# Redesigning an antibody against an Eggerthellaceae DUF3791 domain-containing protein

The target is a DUF3791 domain-containing protein from Eggerthellaceae.

Target sequence: MSEIERRKIDFSVFLLHRLSDRFERPAAHLYRELEPAKVFEGYVIPYYDVLHTLGEEYLVEDVIAYARNRGVML

Starting antibody, heavy and light variable domains, each numbered sequentially: VH: EVQLVESGGGLVQPGGSLRLSCAASGFSYKILHVHWVRQSPGKGLEWVARINLIVDITRYADSVKGRFTISADTSKNTAYLQMNSLRAEDTAIYYCSRPDESDGGVMRYWGQGTLVTVSS VL: DIQMTQSPILLSASVGDRVTITCRASQDINNNLAWYQQRTNGSPRLLIYSASSLASGVPSRFSGSRSGTDFTLTISSLQPEDIADYYCQQGWRGPRTFGAGTKVEIK

Structure prediction before any mutation:
Amino acid sequence: MSEIERRKIDFSVFLLHRLSDRFERPAAHLYRELEPAKVFEGYVIPYYDVLHTLGEEYLVEDVIAYARNRGVML
Amino acid sequence: EVQLVESGGGLVQPGGSLRLSCAASGFSYKILHVHWVRQSPGKGLEWVARINLIVDITRYADSVKGRFTISADTSKNTAYLQMNSLRAEDTAIYYCSRPDESDGGVMRYWGQGTLVTVSS
Amino acid sequence: DIQMTQSPILLSASVGDRVTITCRASQDINNNLAWYQQRTNGSPRLLIYSASSLASGVPSRFSGSRSGTDFTLTISSLQPEDIADYYCQQGWRGPRTFGAGTKVEIK
Repeated sequence: MSEIERRKIDFSVFLLHRLSDRFERPAAHLYRELEPAKVFEGYVIPYYDVLHTLGEEYLVEDVIAYARNRGVML
Repeated sequence: EVQLVESGGGLVQPGGSLRLSCAASGFSYKILHVHWVRQSPGKGLEWVARINLIVDITRYADSVKGRFTISADTSKNTAYLQMNSLRAEDTAIYYCSRPDESDGGVMRYWGQGTLVTVSS
Repeated sequence: DIQMTQSPILLSASVGDRVTITCRASQDINNNLAWYQQRTNGSPRLLIYSASSLASGVPSRFSGSRSGTDFTLTISSLQPEDIADYYCQQGWRGPRTFGAGTKVEIK
């Protein structure tokens, strides 16, 4: 696994836990809701270079919007 | 290579309206965010607005909420800032800015700016 | 809103000097701090992002560092083309906010 791939995975885990804290839901449960909508594979990972430099508030809001647009009940 | 060009600035009376444009060229990747930032002698650099082109959500500075609208036409590679109910304190040079995928997500590319003067 | 307090307002130095500009955030902004250069009649140019990462195409004499909420831009050996205004900017929370700027000139 390359260094950049590792950073993308670490960022995705970080974001998942921030969402877990925000919604007060277990991270594993959120992942199961987000994975079918390809939130990480379709948004977070492809746009990592931009997203990882955003302030946390903006990052979380953008990701929530992406998920809701794809039918995730948050 | 990469180029951002602002236009639409000018002189306008208080309460008037202007629409600024930001034309982009030379980008080889999908553009996620566009920002507007303004600069004035009194307030220096002030972030104004952002649009996320993937999820179509917008954010505004409190000073412009309800008066300004950021939008984009991806078929024309152009972003816009509709400015309504203009006030003297909106007088500034307005820049558009975009991130670069290789340099992170901050305001990497900037246009030359377009001057907006709000005066009686 | 997060205030960015930048100092000094004006800095006069000789070619070859080490120059240091500071920004203090009014609250924790993690590493979400950028530095910009603006030459007379020019647009802002990104120098440093994420507090310490050098932007593409920026000379290695520029560097950034962080200690808590205090951030520093350093020019290791000032050059004539470095005459400009310098701004810090946070993008961690709320509206993005900028420092008031530091004018750097050659004495």

The structures here are computed models, and whether a replacement strengthens, weakens or preserves binding was also judged by computation, not measured.

## Heavy L32->S + heavy I54->A + heavy V55->F

How does predicted affinity change when the starting antibody, the first template, takes heavy L32->S + I54->A + V55->F?

Prediction: predicted affinity falls. In the template, heavy L32 packs against the target's Y47, V50 and L51, I54 against Y43 and Y47, and V55 against A65 and Y66. The candidate's own contacts are not modelled with confidence. Small, polar serine is a poor match for the greasy patch under L32, which may contribute, but the three replacements are not separated. The template stays as it was.

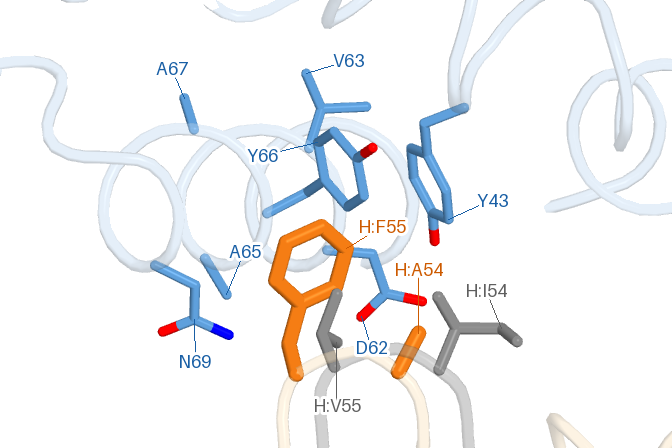
Heavy V55->F and I54->A laid onto the earlier design's pose, near target Y43, A65 and Y66, with old side chains gray, new ones orange and target residues blue. Each close-up shows one of several predicted models, with close polar atoms joined by dashes; the text goes by what most predictions agree on, which may be fewer bonds.

## Heavy I54->A + light R93->T + light R96->L

What is the impact of heavy I54->A + light R93->T + light R96->L on the binding strength of the same template?

Prediction: binding strength increases. Heavy A54 keeps its contact with the target's Y47 but gives up Y43. Light T93 still rests against E57, and L96 still packs on Y58. Nearby, light W92 gains a backbone hydrogen bond with E57, while light G94 loses its backbone hydrogen bond to Y58. Nonpolar leucine may suit the ring of Y58 better than charged arginine does, though the gain belongs to the trio. This candidate becomes the template.

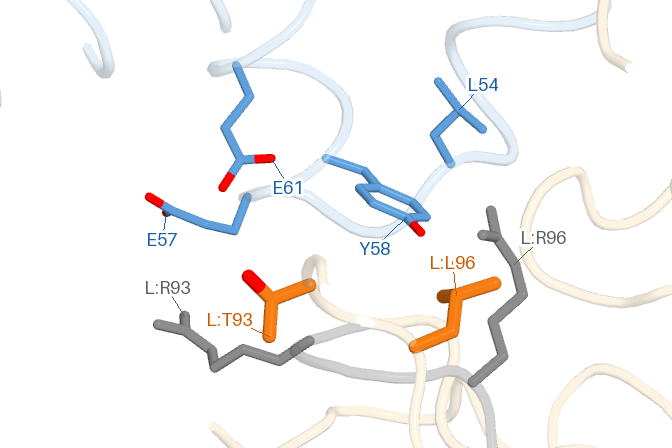
Light R93->T and R96->L beside target L54, E57, Y58 and E61.

## Heavy H33->Y + light T93->S

What happens to binding when the new template takes heavy H33->Y + light T93->S?

Prediction: it likely goes up. In the template, heavy H33 packs against the target's L54. Y33 keeps that contact and adds a hydrogen bond to D62. Light S93 stays against E57, much as T93 did. Tyrosine combines an aromatic ring with a polar hydroxyl, which plausibly suits a spot between a leucine and an acid. The share owed to S93 is unknown. Both replacements are carried forward.

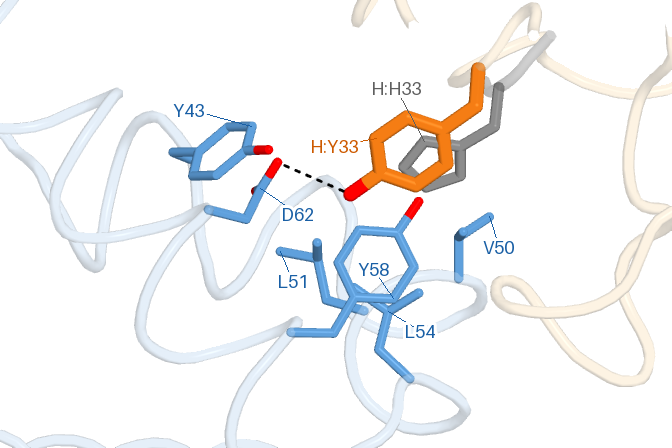
Heavy H33->Y beside target V50, L54, Y58 and D62.

## Heavy G104->P + light S93->G

Would heavy G104->P + light S93->G hurt how this binder sticks to the target?

Prediction: yes, it's predicted to hurt badly. Heavy G104 makes a backbone hydrogen bond to the target's T53. P104 packs on V50 and L54 instead, and that bond is gone. On the light chain, G93 has only slight contact with E57 and Y58, and neighboring G91 loses its backbone hydrogen bond with G55. The lost backbone bonds probably outweigh the added greasy contact, but the two replacements are not tested apart. The template is unchanged.

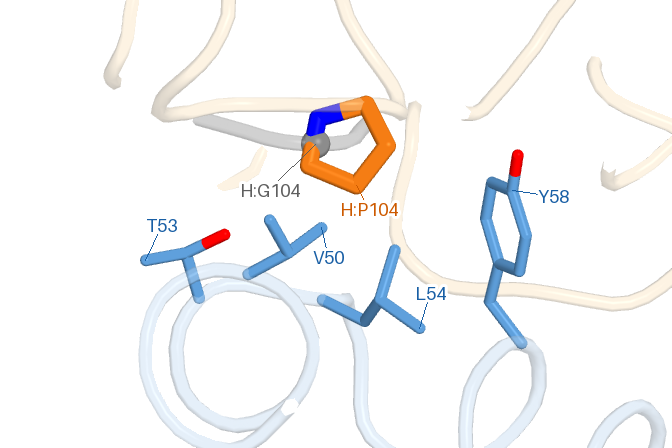
Heavy G104->P beside target V50, T53, L54 and Y58.

## Heavy N52->F + heavy V55->F

What is the consequence of heavy N52->F + V55->F for target engagement?

Prediction: probably stronger engagement. Heavy N52 hydrogen-bonds to the target's Y43 and D62; F52 trades those bonds for packing on Y43 and Y47. V55 touches Y43 and Y66, and F55 covers Y47 as well. Around them, heavy Y33 reaches V50, R50 gains a salt bridge with E61, and I57 shifts from A65 to Y43. Phenylalanine's flat, nonpolar ring likely suits this cluster of target tyrosines. The pair moves into the template together, so neither can claim the gain alone.

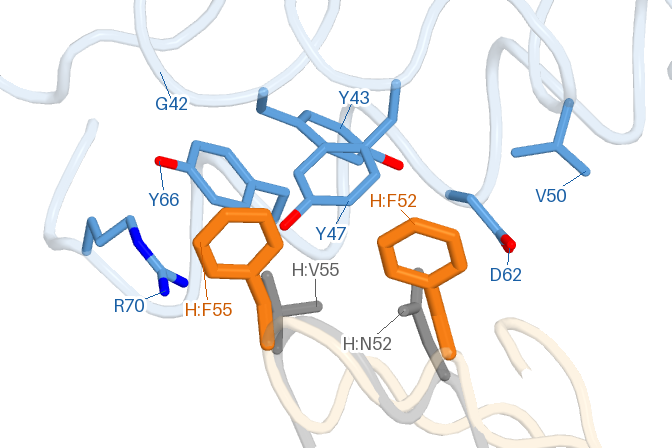
Heavy V55->F and N52->F among target Y43, Y47, V50 and Y66.

## Heavy F55->W + light L96->Y

How does predicted affinity change with heavy F55->W + light L96->Y?

Prediction: predicted affinity falls sharply. The template has heavy F55 against the target's Y43, Y47 and Y66, and light L96 against Y58. Where W55 and Y96 would settle is uncertain, so the contacts do not explain the drop. Both new side chains are larger and carry a polar group, which may fit these greasy contacts less well. Which one does the damage is unknown, and the template keeps F55 and L96.

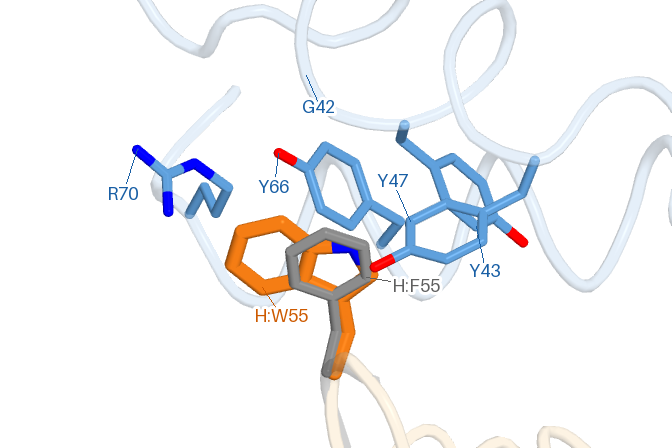
Heavy F55->W beside target Y43, Y47, Y66 and R70.

## Heavy L32->D + heavy Y33->L

What is the impact of heavy L32->D + Y33->L on binding strength?

Prediction: binding strength decreases sharply. Heavy L32 packs on the target's Y47 and V50, whereas D32 finds no lasting contact. Y33 touches V50, L54 and Y58 and hydrogen-bonds to D62; L33 keeps only V50. Heavy R59 gains a salt bridge with D62, but R50 loses the one with E61, and I57 leaves D62. A charged aspartate on a greasy patch and a leucine with no hydroxyl are both plausible costs, left unseparated here. Neither is carried forward.

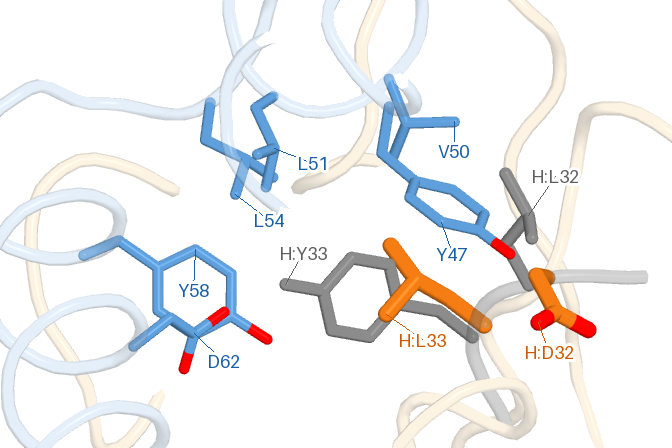
Heavy Y33->L and L32->D beside target Y47, V50, L54, Y58 and D62.

## Heavy R50->K

What happens to binding when heavy R50->K is the only replacement?

Prediction: it likely goes down, and by a lot. Heavy R50 packs on the target's Y58 and forms salt bridges with E61 and D62. K50 has no reliably modelled placement, so its contacts cannot be compared. Because lysine is also positively charged, charge alone seems not to be enough; arginine's broader charged group may be better at serving two acids at once. R50 remains in the template.

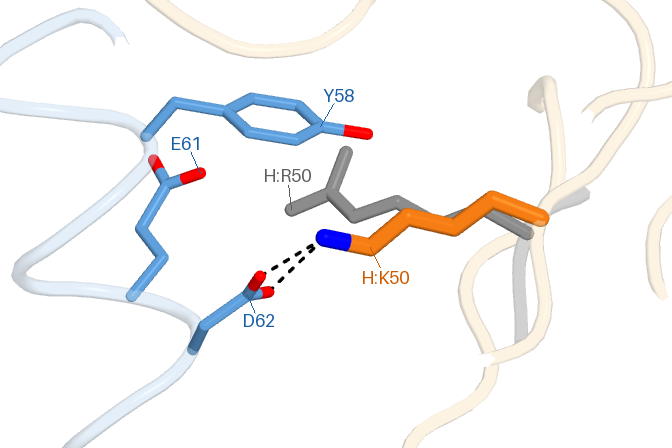
Heavy R50->K beside target Y58, E61 and D62.

## Heavy D103->S + light G91->T + light W92->D

Would heavy D103->S + light G91->T + light W92->D hurt how this binder sticks to the target?

Prediction: yes, it's predicted to hurt badly. Light W92 packs on the target's G55, E56 and E57; D92 loses that packing and keeps only the backbone hydrogen bonds with E57 and Y58. Light T91 loses the backbone hydrogen bond with G55. Heavy D103 had only a slight contact with T53, and S103 has none that lasts. Putting a negative aspartate near two glutamates is a likely part of the cost, though the trio is judged as a whole. The template stands.

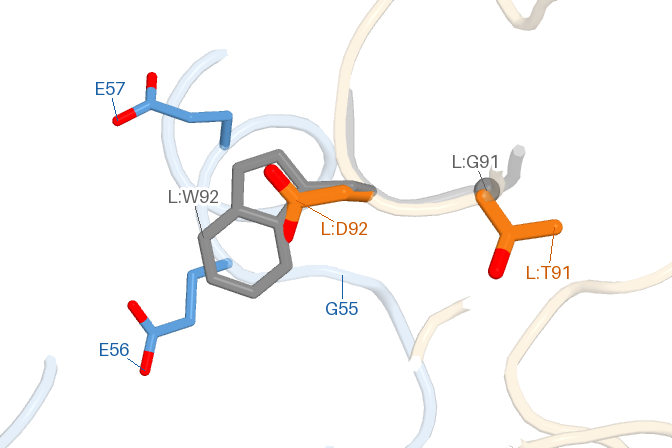
Light W92->D and G91->T beside target G55, E56 and E57.

## Heavy A54->I + heavy F55->M + heavy R59->Y

What is the consequence of heavy A54->I + F55->M + R59->Y for target engagement?

Prediction: probably much weaker engagement. In the template, heavy A54 packs on the target's Y47, F55 on Y43, Y47 and Y66, and R59 forms a salt bridge with E61. The candidate's contacts are not confidently modelled. Uncharged tyrosine cannot replace arginine's salt bridge, which may matter, but this group does not show which replacement costs most. None is kept.

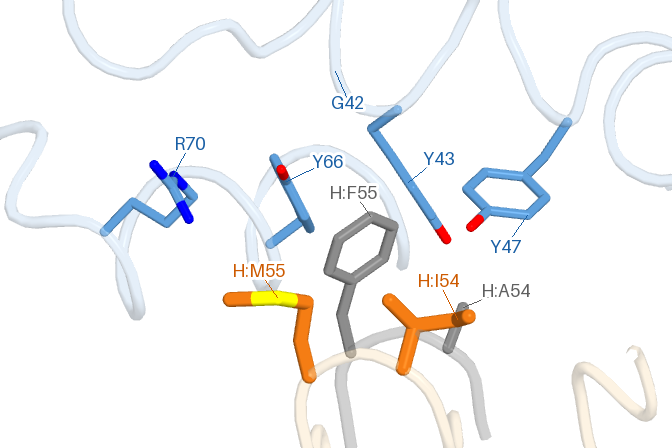
Heavy F55->M and A54->I beside target Y43, Y47, Y66 and R70.

## Heavy F55->M

How does predicted affinity change when heavy F55->M is made alone?

Prediction: predicted affinity falls sharply. M55 still packs on the target's Y43, Y47 and Y66, so the direct contacts look preserved. The losses lie nearby: heavy Y33 leaves Y58, R50 loses its salt bridge with E61, and I57 leaves D62. Methionine is greasy but not aromatic, which suggests that the ring itself matters among these tyrosines. The template keeps F55.

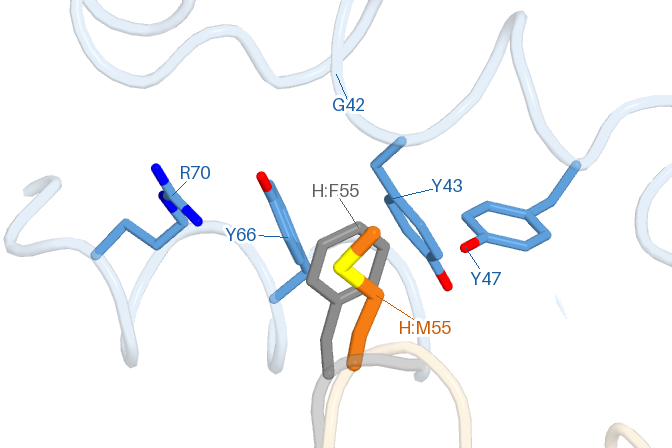
Heavy F55->M beside target Y43, Y47, Y66 and R70.

## Heavy S102->H + light G94->D

What is the impact of heavy S102->H + light G94->D on binding strength?

Prediction: binding strength decreases sharply. Heavy S102 has only a slight contact with the target's T53, while light G94 makes a backbone hydrogen bond to E61. Neither new side chain is placed confidently. A negative aspartate facing E61 would be expected to meet repulsion, a possible cause that this pair cannot isolate. The template is unchanged.

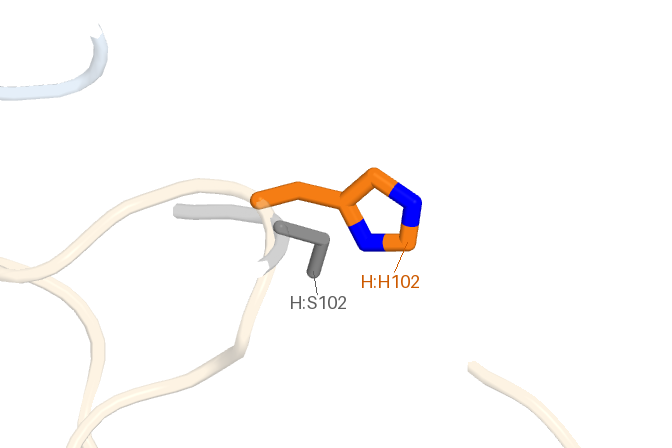
Heavy S102->H laid onto the earlier design's pose, with no target residue close enough to be drawn.

## Heavy S102->T + light S93->L + light L96->W

What happens to binding with heavy S102->T + light S93->L + light L96->W?

Prediction: it likely goes down, by a large margin. In the template, light S93 sits against the target's E57, L96 packs on Y58, and heavy S102 has a slight contact with T53. The new contacts are too uncertain to read. Greasy leucine is a doubtful partner for charged E57, but blame cannot be divided among the three. All three are dropped.

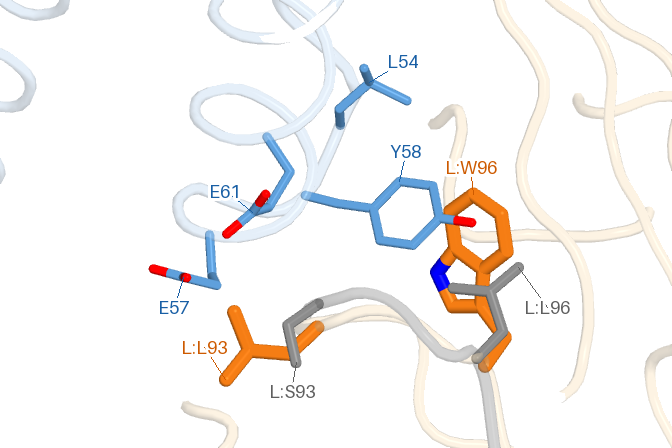
Light S93->L and L96->W beside target L54, E57, Y58 and E61.

## Heavy R59->G + heavy D103->E + heavy G105->A

Would heavy R59->G + D103->E + G105->A hurt how this binder sticks to the target?

Prediction: yes, it's predicted to hurt badly. Heavy R59 forms a salt bridge with the target's E61, and glycine has no side chain to form one. That is a likely contributor, not a proven one. D103 has a slight contact with T53, and G105 with L54 and Y58; the candidate's own contacts remain unclear. The template keeps all three original residues.

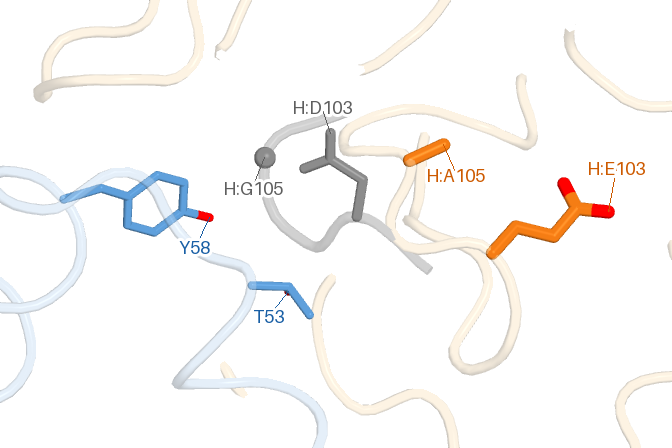
Heavy G105->A and D103->E laid onto the earlier design's pose, near target T53 and Y58.

## Light G94->S

What is the consequence of light G94->S, made alone, for target engagement?

Prediction: probably stronger engagement. Light G94 makes a backbone hydrogen bond to the target's E61; S94 makes a hydrogen bond to the same residue with its side chain. A small, uncharged hydroxyl seems a good partner for this acid. As the only replacement, S94 earns the credit, and it joins the template.

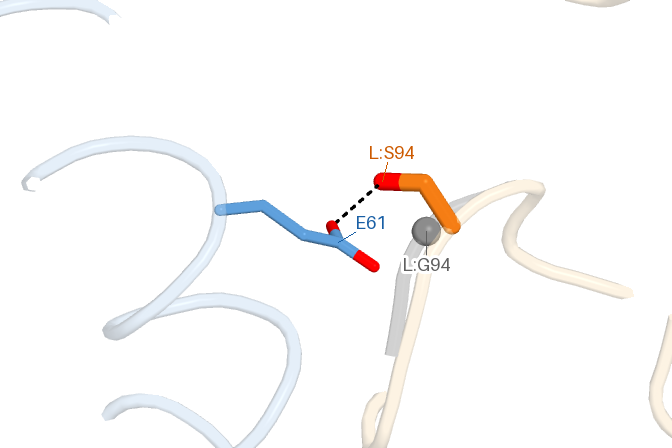
Light G94->S beside target E61.

## Heavy I31->R + heavy E101->T + heavy S102->G

How does predicted affinity change with heavy I31->R + E101->T + S102->G?

Prediction: predicted affinity falls sharply. Heavy I31 has no lasting target contact, E101 only brushes the target's D49 and T53, and S102 does the same with T53. The candidate's contacts are not confidently modelled, and such slight starting contacts do not explain so large a drop. The template is kept.

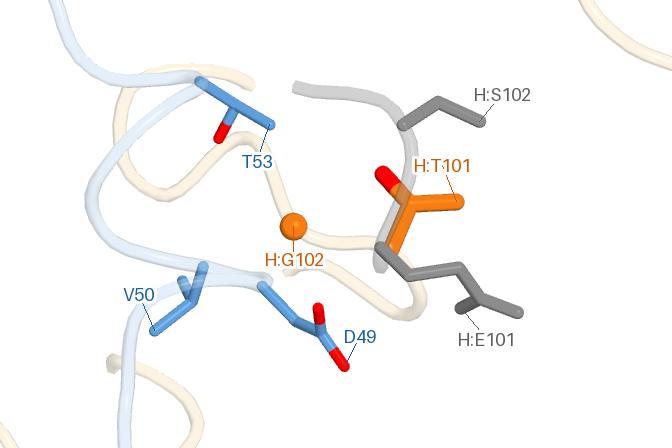
Heavy S102->G and E101->T laid onto the earlier design's pose, near target D49, V50 and T53.

## Heavy D103->Y + light S94->R

What is the impact of heavy D103->Y + light S94->R on binding strength?

Prediction: binding strength decreases sharply, despite some new contacts. Light R94 packs on the target's E61 and forms a salt bridge with it. Heavy R50 gains a hydrogen bond to Y58, R59 one to the backbone of E61, and G105 a backbone hydrogen bond to T53. Against that, heavy Y33 and H35 lose contacts with Y58, and F52 leaves V50. Heavy Y103 touches T53 only slightly, as D103 did. The added charge pairing apparently does not repay the wider losses, though the contacts explain this only in part. The template with S94 stands.

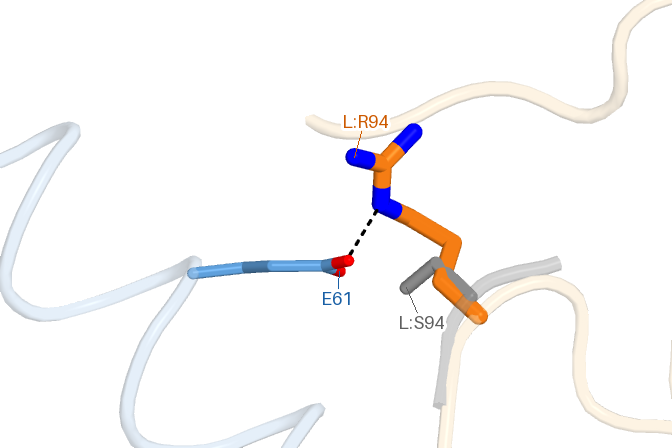
Light S94->R beside target E61.

## The best design

The overall best is the template carrying light G94->S, together with heavy H33->Y, N52->F, I54->A and V55->F and light R93->S and R96->L. Its predicted binding is far better than the starting antibody's.

Final antibody, heavy and light variable domains: VH: EVQLVESGGGLVQPGGSLRLSCAASGFSYKILYVHWVRQSPGKGLEWVARIFLAFDITRYADSVKGRFTISADTSKNTAYLQMNSLRAEDTAIYYCSRPDESDGGVMRYWGQGTLVTVSS VL: DIQMTQSPILLSASVGDRVTITCRASQDINNNLAWYQQRTNGSPRLLIYSASSLASGVPSRFSGSRSGTDFTLTISSLQPEDIADYYCQQGWSSPLTFGAGTKVEIK

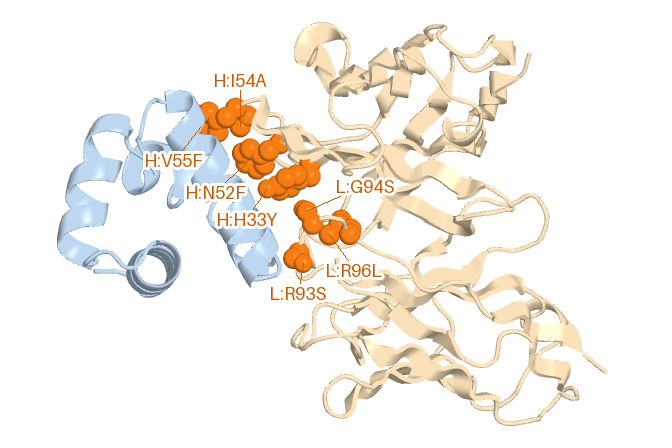
The whole final complex, target pale blue and binder pale orange, with side chains that differ from the start shown as orange spheres.

## What this target wants from a binder

The predictions favor aromatic, nonpolar side chains over the target's Y43, Y47 and Y66. Heavy F55 is the clearest case, since methionine alone is costly there; F52 entered alongside it. Heavy L32 likely needs to stay greasy, and Y33 pairs ring contacts with a hydrogen bond to D62.

Facing the acids E61 and D62, heavy R50 should stay arginine: even lysine is predicted to be costly. Heavy R59 probably matters too, though it was replaced only in groups.

On the light chain, W92 appears to belong over G55, E56 and E57, and L96 against Y58. Position 93 accepts small polar residues near E57. Position 94 favors serine; aspartate and arginine there both came in losing pairs.

The predictions advise against negative charge near the target's glutamates, polar residues on its greasy patch, and disturbing the glycine backbone contacts at heavy 104 and light 91. Heavy 101 to 103 also look sensitive, but every test there was combined with other replacements, so the reason remains open.